Biochemist: Acidic side chains lose their water when buried, so a binder covering a helix that mixes them with hydrophobic residues must offer polar partners as well as a close fit. That is the problem on this bacterial type II toxin-antitoxin system RelE/ParE family toxin.

The target sequence is: MSLPVRTTRESDEQIRQIDDWWRTNRPTAPDLFLHELTTAFEIIGDAPYIGRAYRRSPIPATRRFLLAACRYHVYYVPQTSDVIVLAVWHARRGAGPPLRVS

The starting nanobody is: QVQLVESGGGLVQAGGSLRLSCAASGFTISNKAMHWYRQAPGKEREWVAAISGGNDNTHYADSVKGRFTISRDNAKNTVYLQMNSLKPEDTAVYYCNVKLETGRGERVSYWGQGTQVTVSS

The predicted pose of the binder on its target:
Amino acid sequence: MSLPVRTTRESDEQIRQIDDWWRTNRPTAPDLFLHELTTAFEIIGDAPYIGRAYRRSPIPATRRFLLAACRYHVYYVPQTSDVIVLAVWHARRGAGPPLRVS
Amino acid sequence: QVQLVESGGGLVQAGGSLRLSCAASGFTISNKAMHWYRQAPGKEREWVAAISGGNDNTHYADSVKGRFTISRDNAKNTVYLQMNSLKPEDTAVYYCNVKLETGRGERVSYWGQGTQVTVSS
């Protein structure tokens, strides 16, 4: 069934910063990021393996889900009883979020 | 009360098409993410498609990409799933779903009764 989706302190801060930026800098679609993120969390809770494997992570089983409309990736790890969102990060060539084991 | 009622299922030959409808009542769908799921006999329910609130961006499971299209009509408070190029593997009961926050901050899933889709070879 659906797994709860949880964030870390780091991913929460990233989400807040992106949402604030989006509302300020994209006034014709101020809610777009939050709507896409909400939809993504619902999807990954129900289909945890829908995202692509992200091999560059030091954390095993890291997957990423593209928010195509706003060009962010959600980086997450499916676990037995939940899904942990590690980062939300702008999609760009060669760059990735600073993922840490601890 | 929040209610979702699916319709439009039936028996169809492989390669055929069906359009499912999900009529919502008790809430307004326009700013809500809406989902379709399916459950084949003896299998767990699996996610099929979603349409985002607000901007209507769509998302699909890999197994249905390019064949299924989710859409909504806000004036009719109804979500659709257009299913083309149907395969026997698409045989399942199809469910509409929404997740709403209660007055106590809980997220609650609401499901329809489902509509049967059977694809014969």
């Amino acid at each position: 069934m659906s797994l709860p989706v949880r964030t870390t302190r780091e991913s929460d801060e990233q989400i807040r910063q992106i949402d604030d930026w989006w509302r300020t800098n994209r006034p014709t679609a101020p809610d777009l990021f939050l709507h896409e993120l909400t939809t993504a969390f619902e999807i990954i809770g129900d289909a945890p393996y829908i995202g692509r494997a992200y091999r560059r992570s030091p954390i095993p089983a890291t997957r990423r889900f593209l928010l195509a409309a706003c060009r962010y990736h959600v980086y997450y790890v499916p676990q037995t009883s939940d899904v942990i969102v590690l980062a939300v990060w702008h999609a760009r060539r060669g760059a990735g979020p600073p993922l840490r084991v601890s | 009360q929040v209610q979702l009622v699916e319709s439009g299922g039936g028996l169809v030959q492989a390669g055929g098409s069906l359009r499912l409808s999900c009529a919502a009542s008790g809430f307004t769908i326009s700013n809500k993410a809406m989902h379709w799921y399916r459950q084949a006999p003896g299998k767990e329910r699996e996610w099929v498609a979603a349409i985002s609130g607000g901007n209507d961006n769509t998302h699909y499971a890999d197994s249905v990409k390019g064949r299924f299209t989710i859409s909504r009509d806000n004036a009719k408070n109804t979500v659709y799933l257009q299913m083309n190029s149907l395969k026997p593997e698409d045989t399942a009961v199809y469910y509409c779903n929404v997740k709403l926050e209660t007055g106590r901050g809980e997220r609650v899933s609401y499901w329809g009764q489902g509509t049967q889709v059977t694809v014969s070879s």

Structural biologist: All structures and outcomes here are computed predictions, untested by experiment. Numbering runs sequentially along each chain, without an antibody scheme. The site centers on the target's helical stretch from L32 to D46, with nearby loop and strand residues. Each variant is built on the running best and compared with it.

Biochemist: What does A50L do in the binder's CDR2?

Structural biologist: It is predicted to bind far worse. Alanine rests against target I43, whereas leucine leaves the complex without a reliable pose. There is probably room for a methyl group and little more.

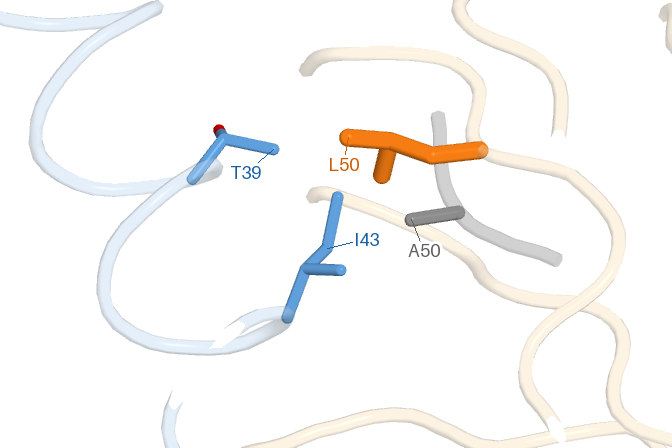
Binder edit A50L near target T39 and I43, with the old side chain gray, the new one orange and target residues blue. Each close-up shows one of several predicted models, with close polar atoms joined by dashes; the text goes by what most predictions agree on, which may be fewer bonds.

Biochemist: And S52H, in the same loop?

Structural biologist: The calculation strongly disfavors it. Serine hydrogen-bonds to target E36 and sits against T39, while histidine only grazes E36. The ring can donate a hydrogen bond, but apparently cannot fit where the hydroxyl does.

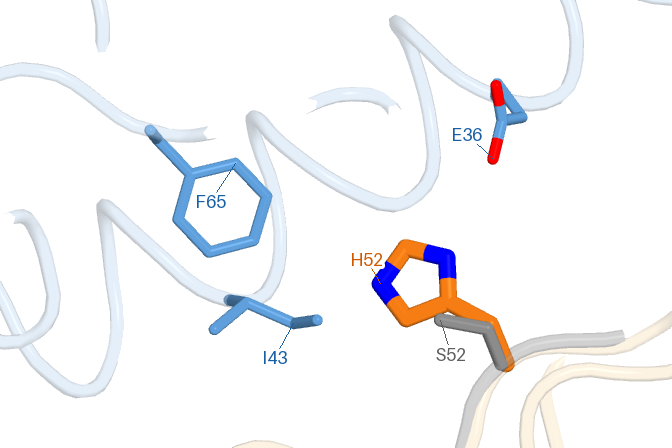
S52H with target E36, I43 and F65, the old binder overlaid on the new pose.

Biochemist: What about S52L?

Structural biologist: This variant scores far below the running best, and its placement on the target is uncertain. Leucine adds bulk and has nothing to donate to the E36 carboxylate.

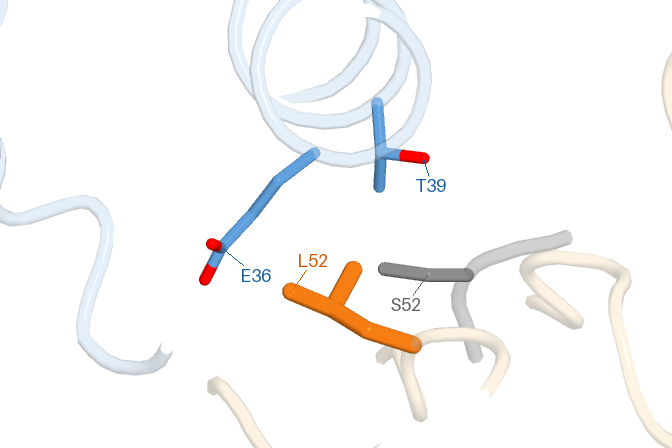
S52L beside target E36 and T39.

Biochemist: How does S52V compare?

Structural biologist: It too is a far poorer predicted binder, with no dependable pose. Valine is closer to serine in size, but is branched and lacks the hydroxyl, so either shape or lost polarity could be responsible.

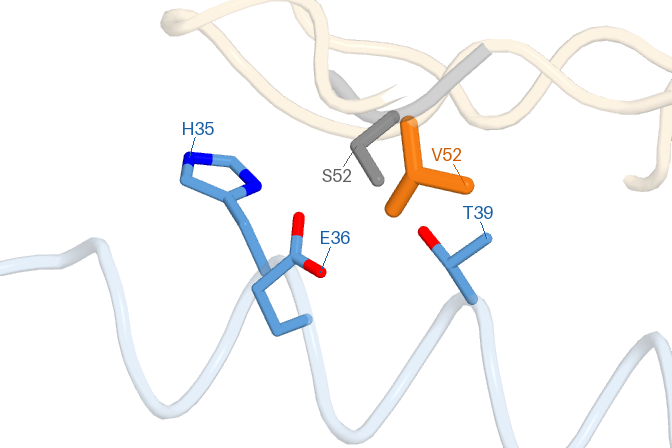
S52V superposed on the earlier design's pose, with target H35, E36 and T39.

Biochemist: What happens with A33S in CDR1?

Structural biologist: Predicted binding is essentially unchanged, so alanine stays. Both residues lie against target T39, and serine adds a hydrogen bond to it. That bond may only repay the cost of taking the hydroxyl out of water.

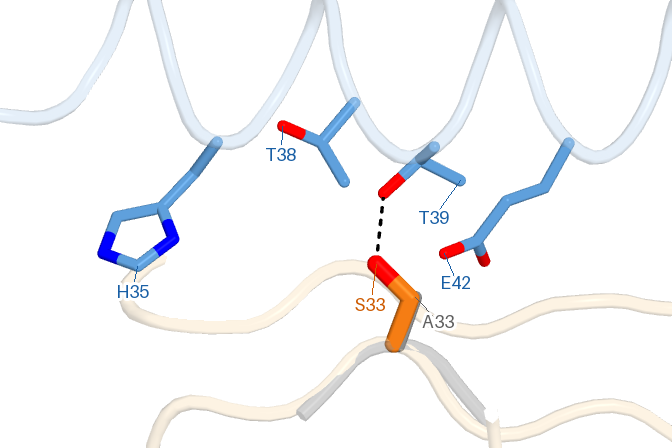
A33S among target H35, T38, T39 and E42.

Biochemist: And N57K in CDR2?

Structural biologist: That edit is predicted to weaken binding. Asparagine touches target E36 and hydrogen-bonds to it, while lysine lies against A68 instead. Although the charges are complementary, no salt bridge forms, perhaps because lysine is too long.

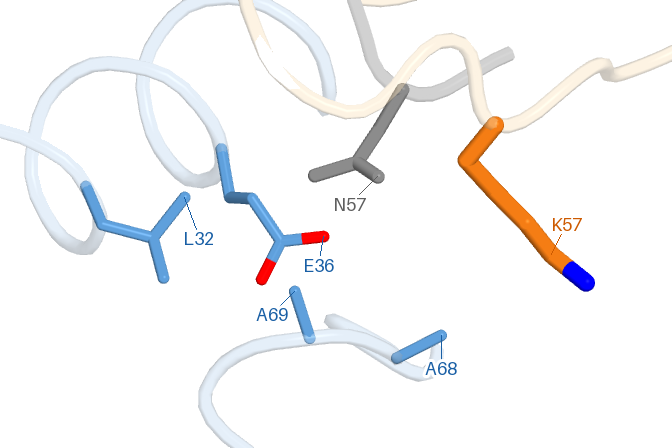
N57K with target L32, E36, A68 and A69.

Biochemist: What does N57S give?

Structural biologist: A better predicted binder, which becomes the running best. Serine retains the hydrogen bond to target E36 without asparagine's packing against it. The shorter side chain may make that bond with less crowding.

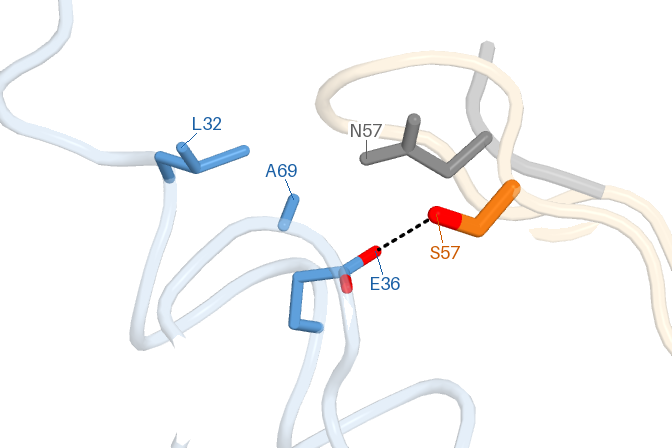
N57S near target L32, E36 and A69.

Biochemist: With serine at 57, how does A33H fare?

Structural biologist: It scores far below the running best. Where alanine meets only target T39, histidine hydrogen-bonds to T38 and T39 and presses on both and on E42. Binder S52 swaps packing on T39 for a hydrogen bond, the G53 backbone bonds to target H35, and S57 settles against E36, while binder H59 loses target F65. The ring seems to force a poorer overall fit despite the added contacts.

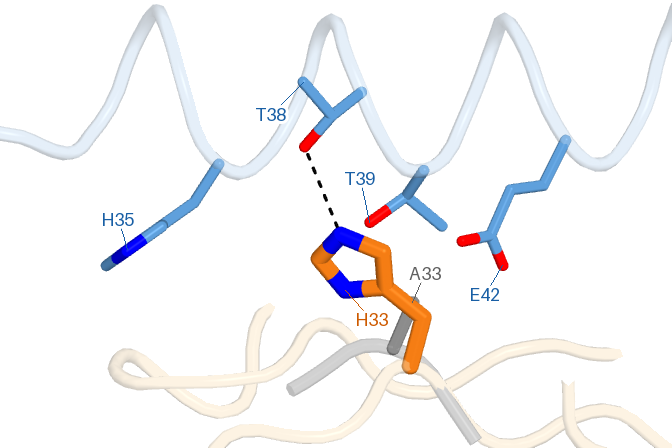
A33H with target H35, T38, T39 and E42.

Biochemist: What about D56G in CDR2?

Structural biologist: The calculation favors it, and it is carried forward. Neither residue touches the target consistently, so contacts do not explain the gain. Glycine might ease the loop's turn, or removing a negative charge might help near an acidic surface.

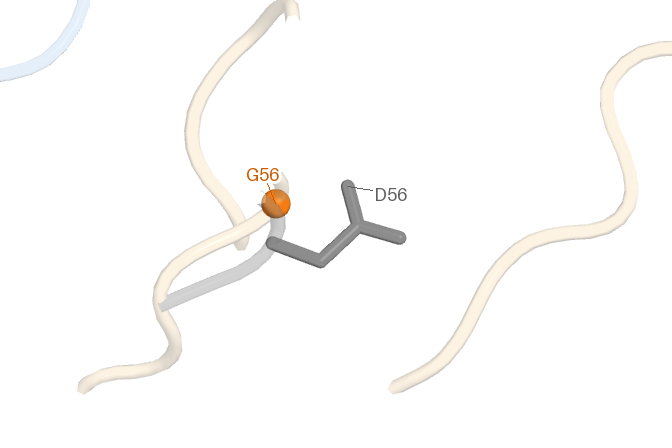
D56G, with no target residue close enough to be drawn.

Biochemist: And next door, N55F?

Structural biologist: It is predicted to strengthen binding and joins N57S and D56G in the running best. Asparagine lies against target L32, and phenylalanine keeps that contact while reaching A69. An aromatic ring plausibly suits these nonpolar side chains better than an amide.

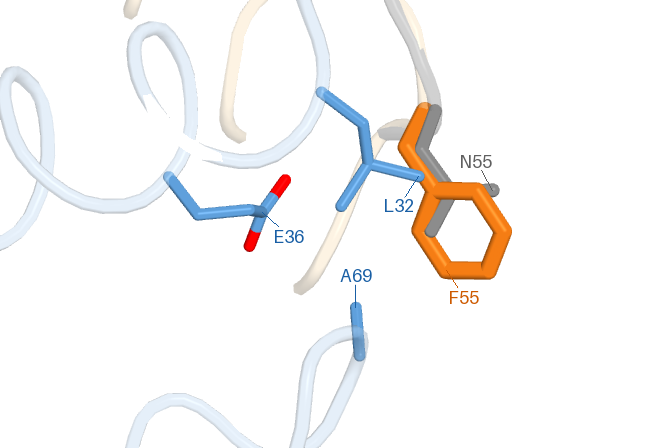
N55F beside target L32, E36 and A69.

Biochemist: What does S52K do in this background?

Structural biologist: Predicted binding is much worse, and no convincing pose emerges. Lysine could in principle pair with target E36, but probably cannot fit into serine's space against T39. Like the other replacements here, it is larger and lacks the hydroxyl.

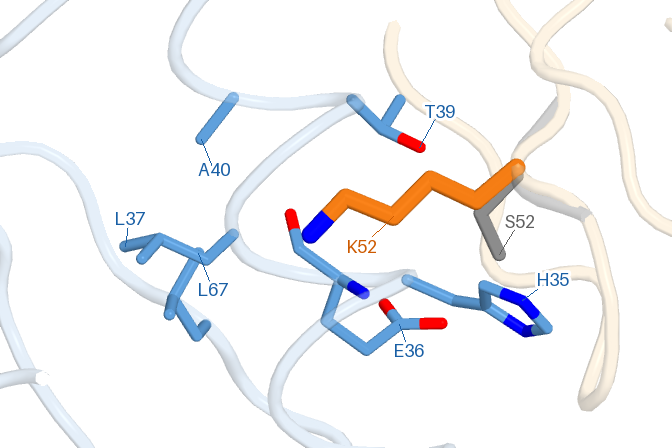
S52K overlaid on the earlier design's pose, with target H35, E36, L37, T39, A40 and L67.

Biochemist: And A33T?

Structural biologist: It scores below the running best. Threonine keeps alanine's contact with target T39 and adds a hydrogen bond, just as serine does. Since serine is neutral, albeit in an earlier background, the extra methyl group is the likely burden.

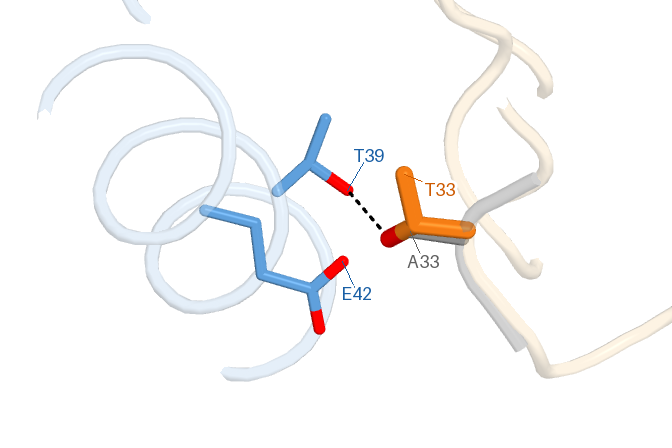
A33T near target T39 and E42.

Biochemist: How about G53T in CDR2?

Structural biologist: That is a much poorer predicted binder. Glycine only brushes target H35, E36 and T39. Threonine leans on target H35 and hydrogen-bonds to it, but binder F55 loses A69, suggesting that the added side chain displaces the loop.

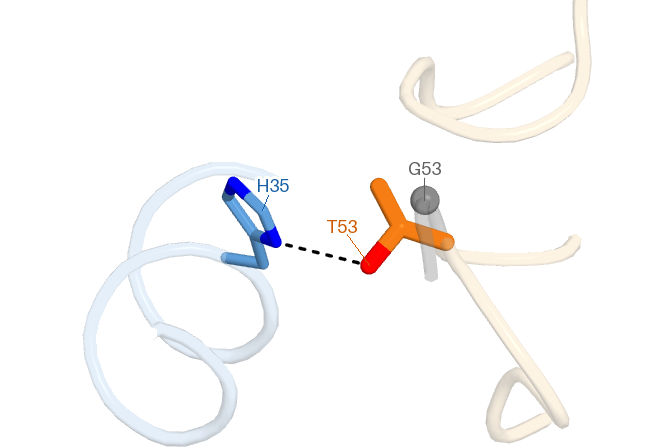
G53T beside target H35.

Biochemist: Does G53H behave differently?

Structural biologist: It is also heavily disfavored by the calculation. Histidine likewise packs and hydrogen-bonds with target H35, and F55 again parts from A69. The same pattern with such different side chains suggests a need for glycine's small size or backbone freedom.

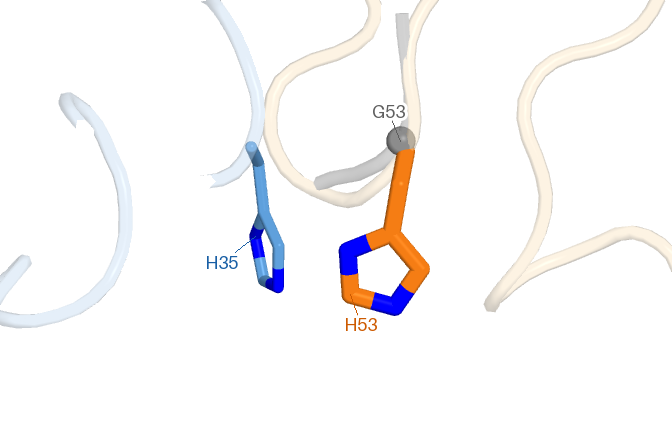
G53H beside target H35.

Biochemist: What about the binder's own histidine in CDR1, with H35Y?

Structural biologist: The variant is predicted to bind far worse. Binder H35 rests on target E42 and hydrogen-bonds to it, whereas tyrosine yields no trustworthy pose. Its longer reach probably puts the donor in the wrong place and crowds the helix.

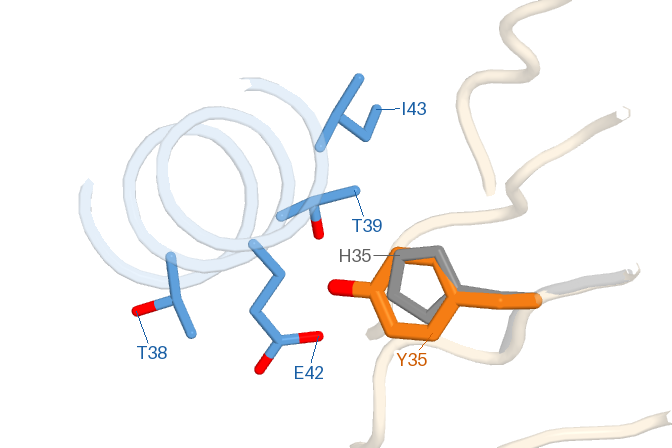
H35Y superposed on the earlier design's pose, with target T38, T39, E42 and I43.

Biochemist: And A33Y?

Structural biologist: It scores far below the running best. Alanine's compact contact with target T39 gives way to an uncertain pose. Together with serine, threonine and histidine, this suggests very limited space at 33.

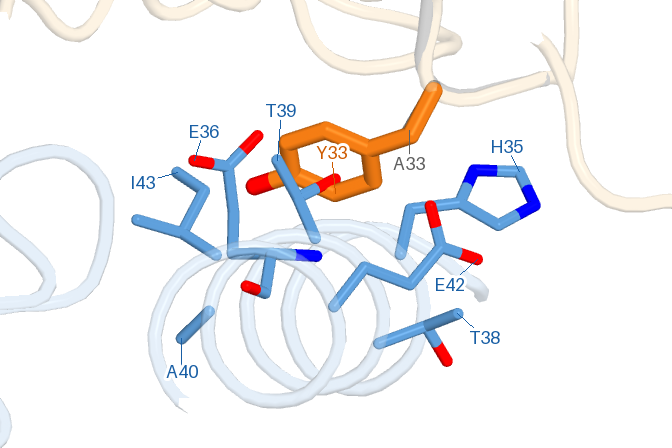
A33Y overlaid on the earlier design's pose, with target H35, E36, T38, T39, A40, E42 and I43.

Biochemist: What does the reversal S57N do?

Structural biologist: It is predicted to weaken binding. Asparagine keeps the bond to target E36 and packs against E36 and A69, while binder D62 gains a salt bridge to target R52. However, F55 loses A69, so the two binder residues may compete for space. That cannot be the whole reason, since serine is also favored before F55 is present.

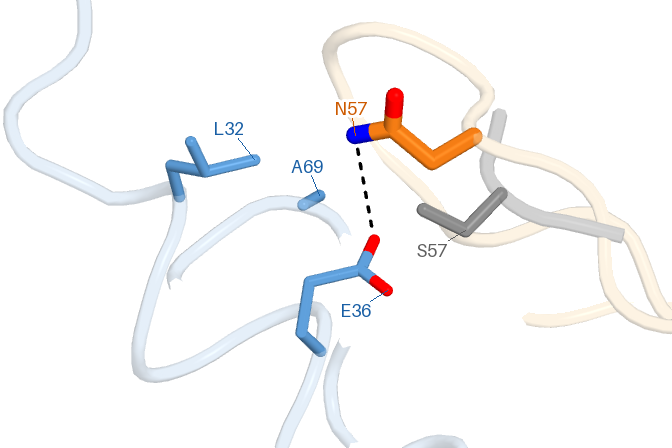
S57N with target L32, E36 and A69.

Biochemist: And S57Y?

Structural biologist: The calculation disfavors it. Tyrosine spreads over target L32, E36 and A69 but gives up serine's hydrogen bond. Binder F55 loses A69 and W47 loses target A47, so the new packing seems to come at the expense of existing contacts.

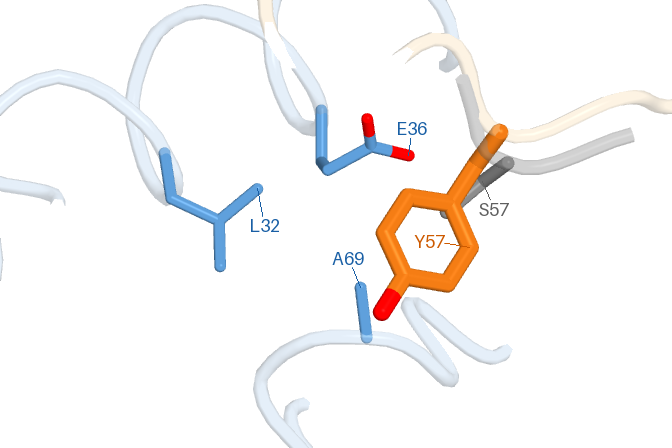
S57Y with target L32, E36 and A69.

Biochemist: Which design comes out best overall?

Structural biologist: The one carrying N55F, D56G and N57S, all in CDR2. It is predicted to bind far better than the start, with a confidently modelled interface.

Its sequence is: QVQLVESGGGLVQAGGSLRLSCAASGFTISNKAMHWYRQAPGKEREWVAAISGGFGSTHYADSVKGRFTISRDNAKNTVYLQMNSLKPEDTAVYYCNVKLETGRGERVSYWGQGTQVTVSS

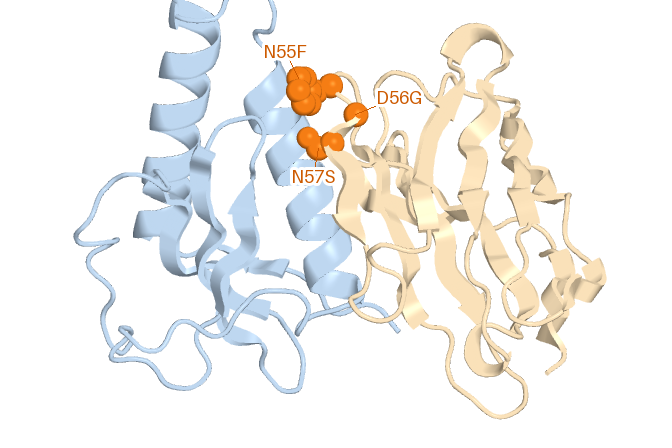
The final complex, with the target pale blue, the binder pale orange and side chains that differ from the start as orange spheres.

Biochemist: So what does this target want from a binder?

Structural biologist: The predictions favor well-placed partners for its acidic residues. Target E36 takes hydrogen bonds from binder S52 and S57, and serine is preferred to every alternative tried at both positions. Target E42 pairs with binder H35 and R107, and D46 with Y37 and K99. Binder W47 covers target I43, A47 and I50, while H59 meets I43 and F65. Of these last six binder residues, only H35 is varied, so the others' roles rest on modelled contacts alone.

Close to the helix, the predictions favor small residues: alanine or serine at binder 33 against target T39, alanine at 50 against I43, and glycine at 53. Glycine is also preferred to aspartate at 56, away from direct contact. Added bulk pays off at 55, where phenylalanine spans target L32 and A69. The edits to avoid are larger side chains at 33, 50, 52, 53 and 57, tyrosine at 35, and lysine chosen simply because a glutamate is near. An extra hydrogen bond brings no predicted benefit here when it seems to disturb the surrounding fit.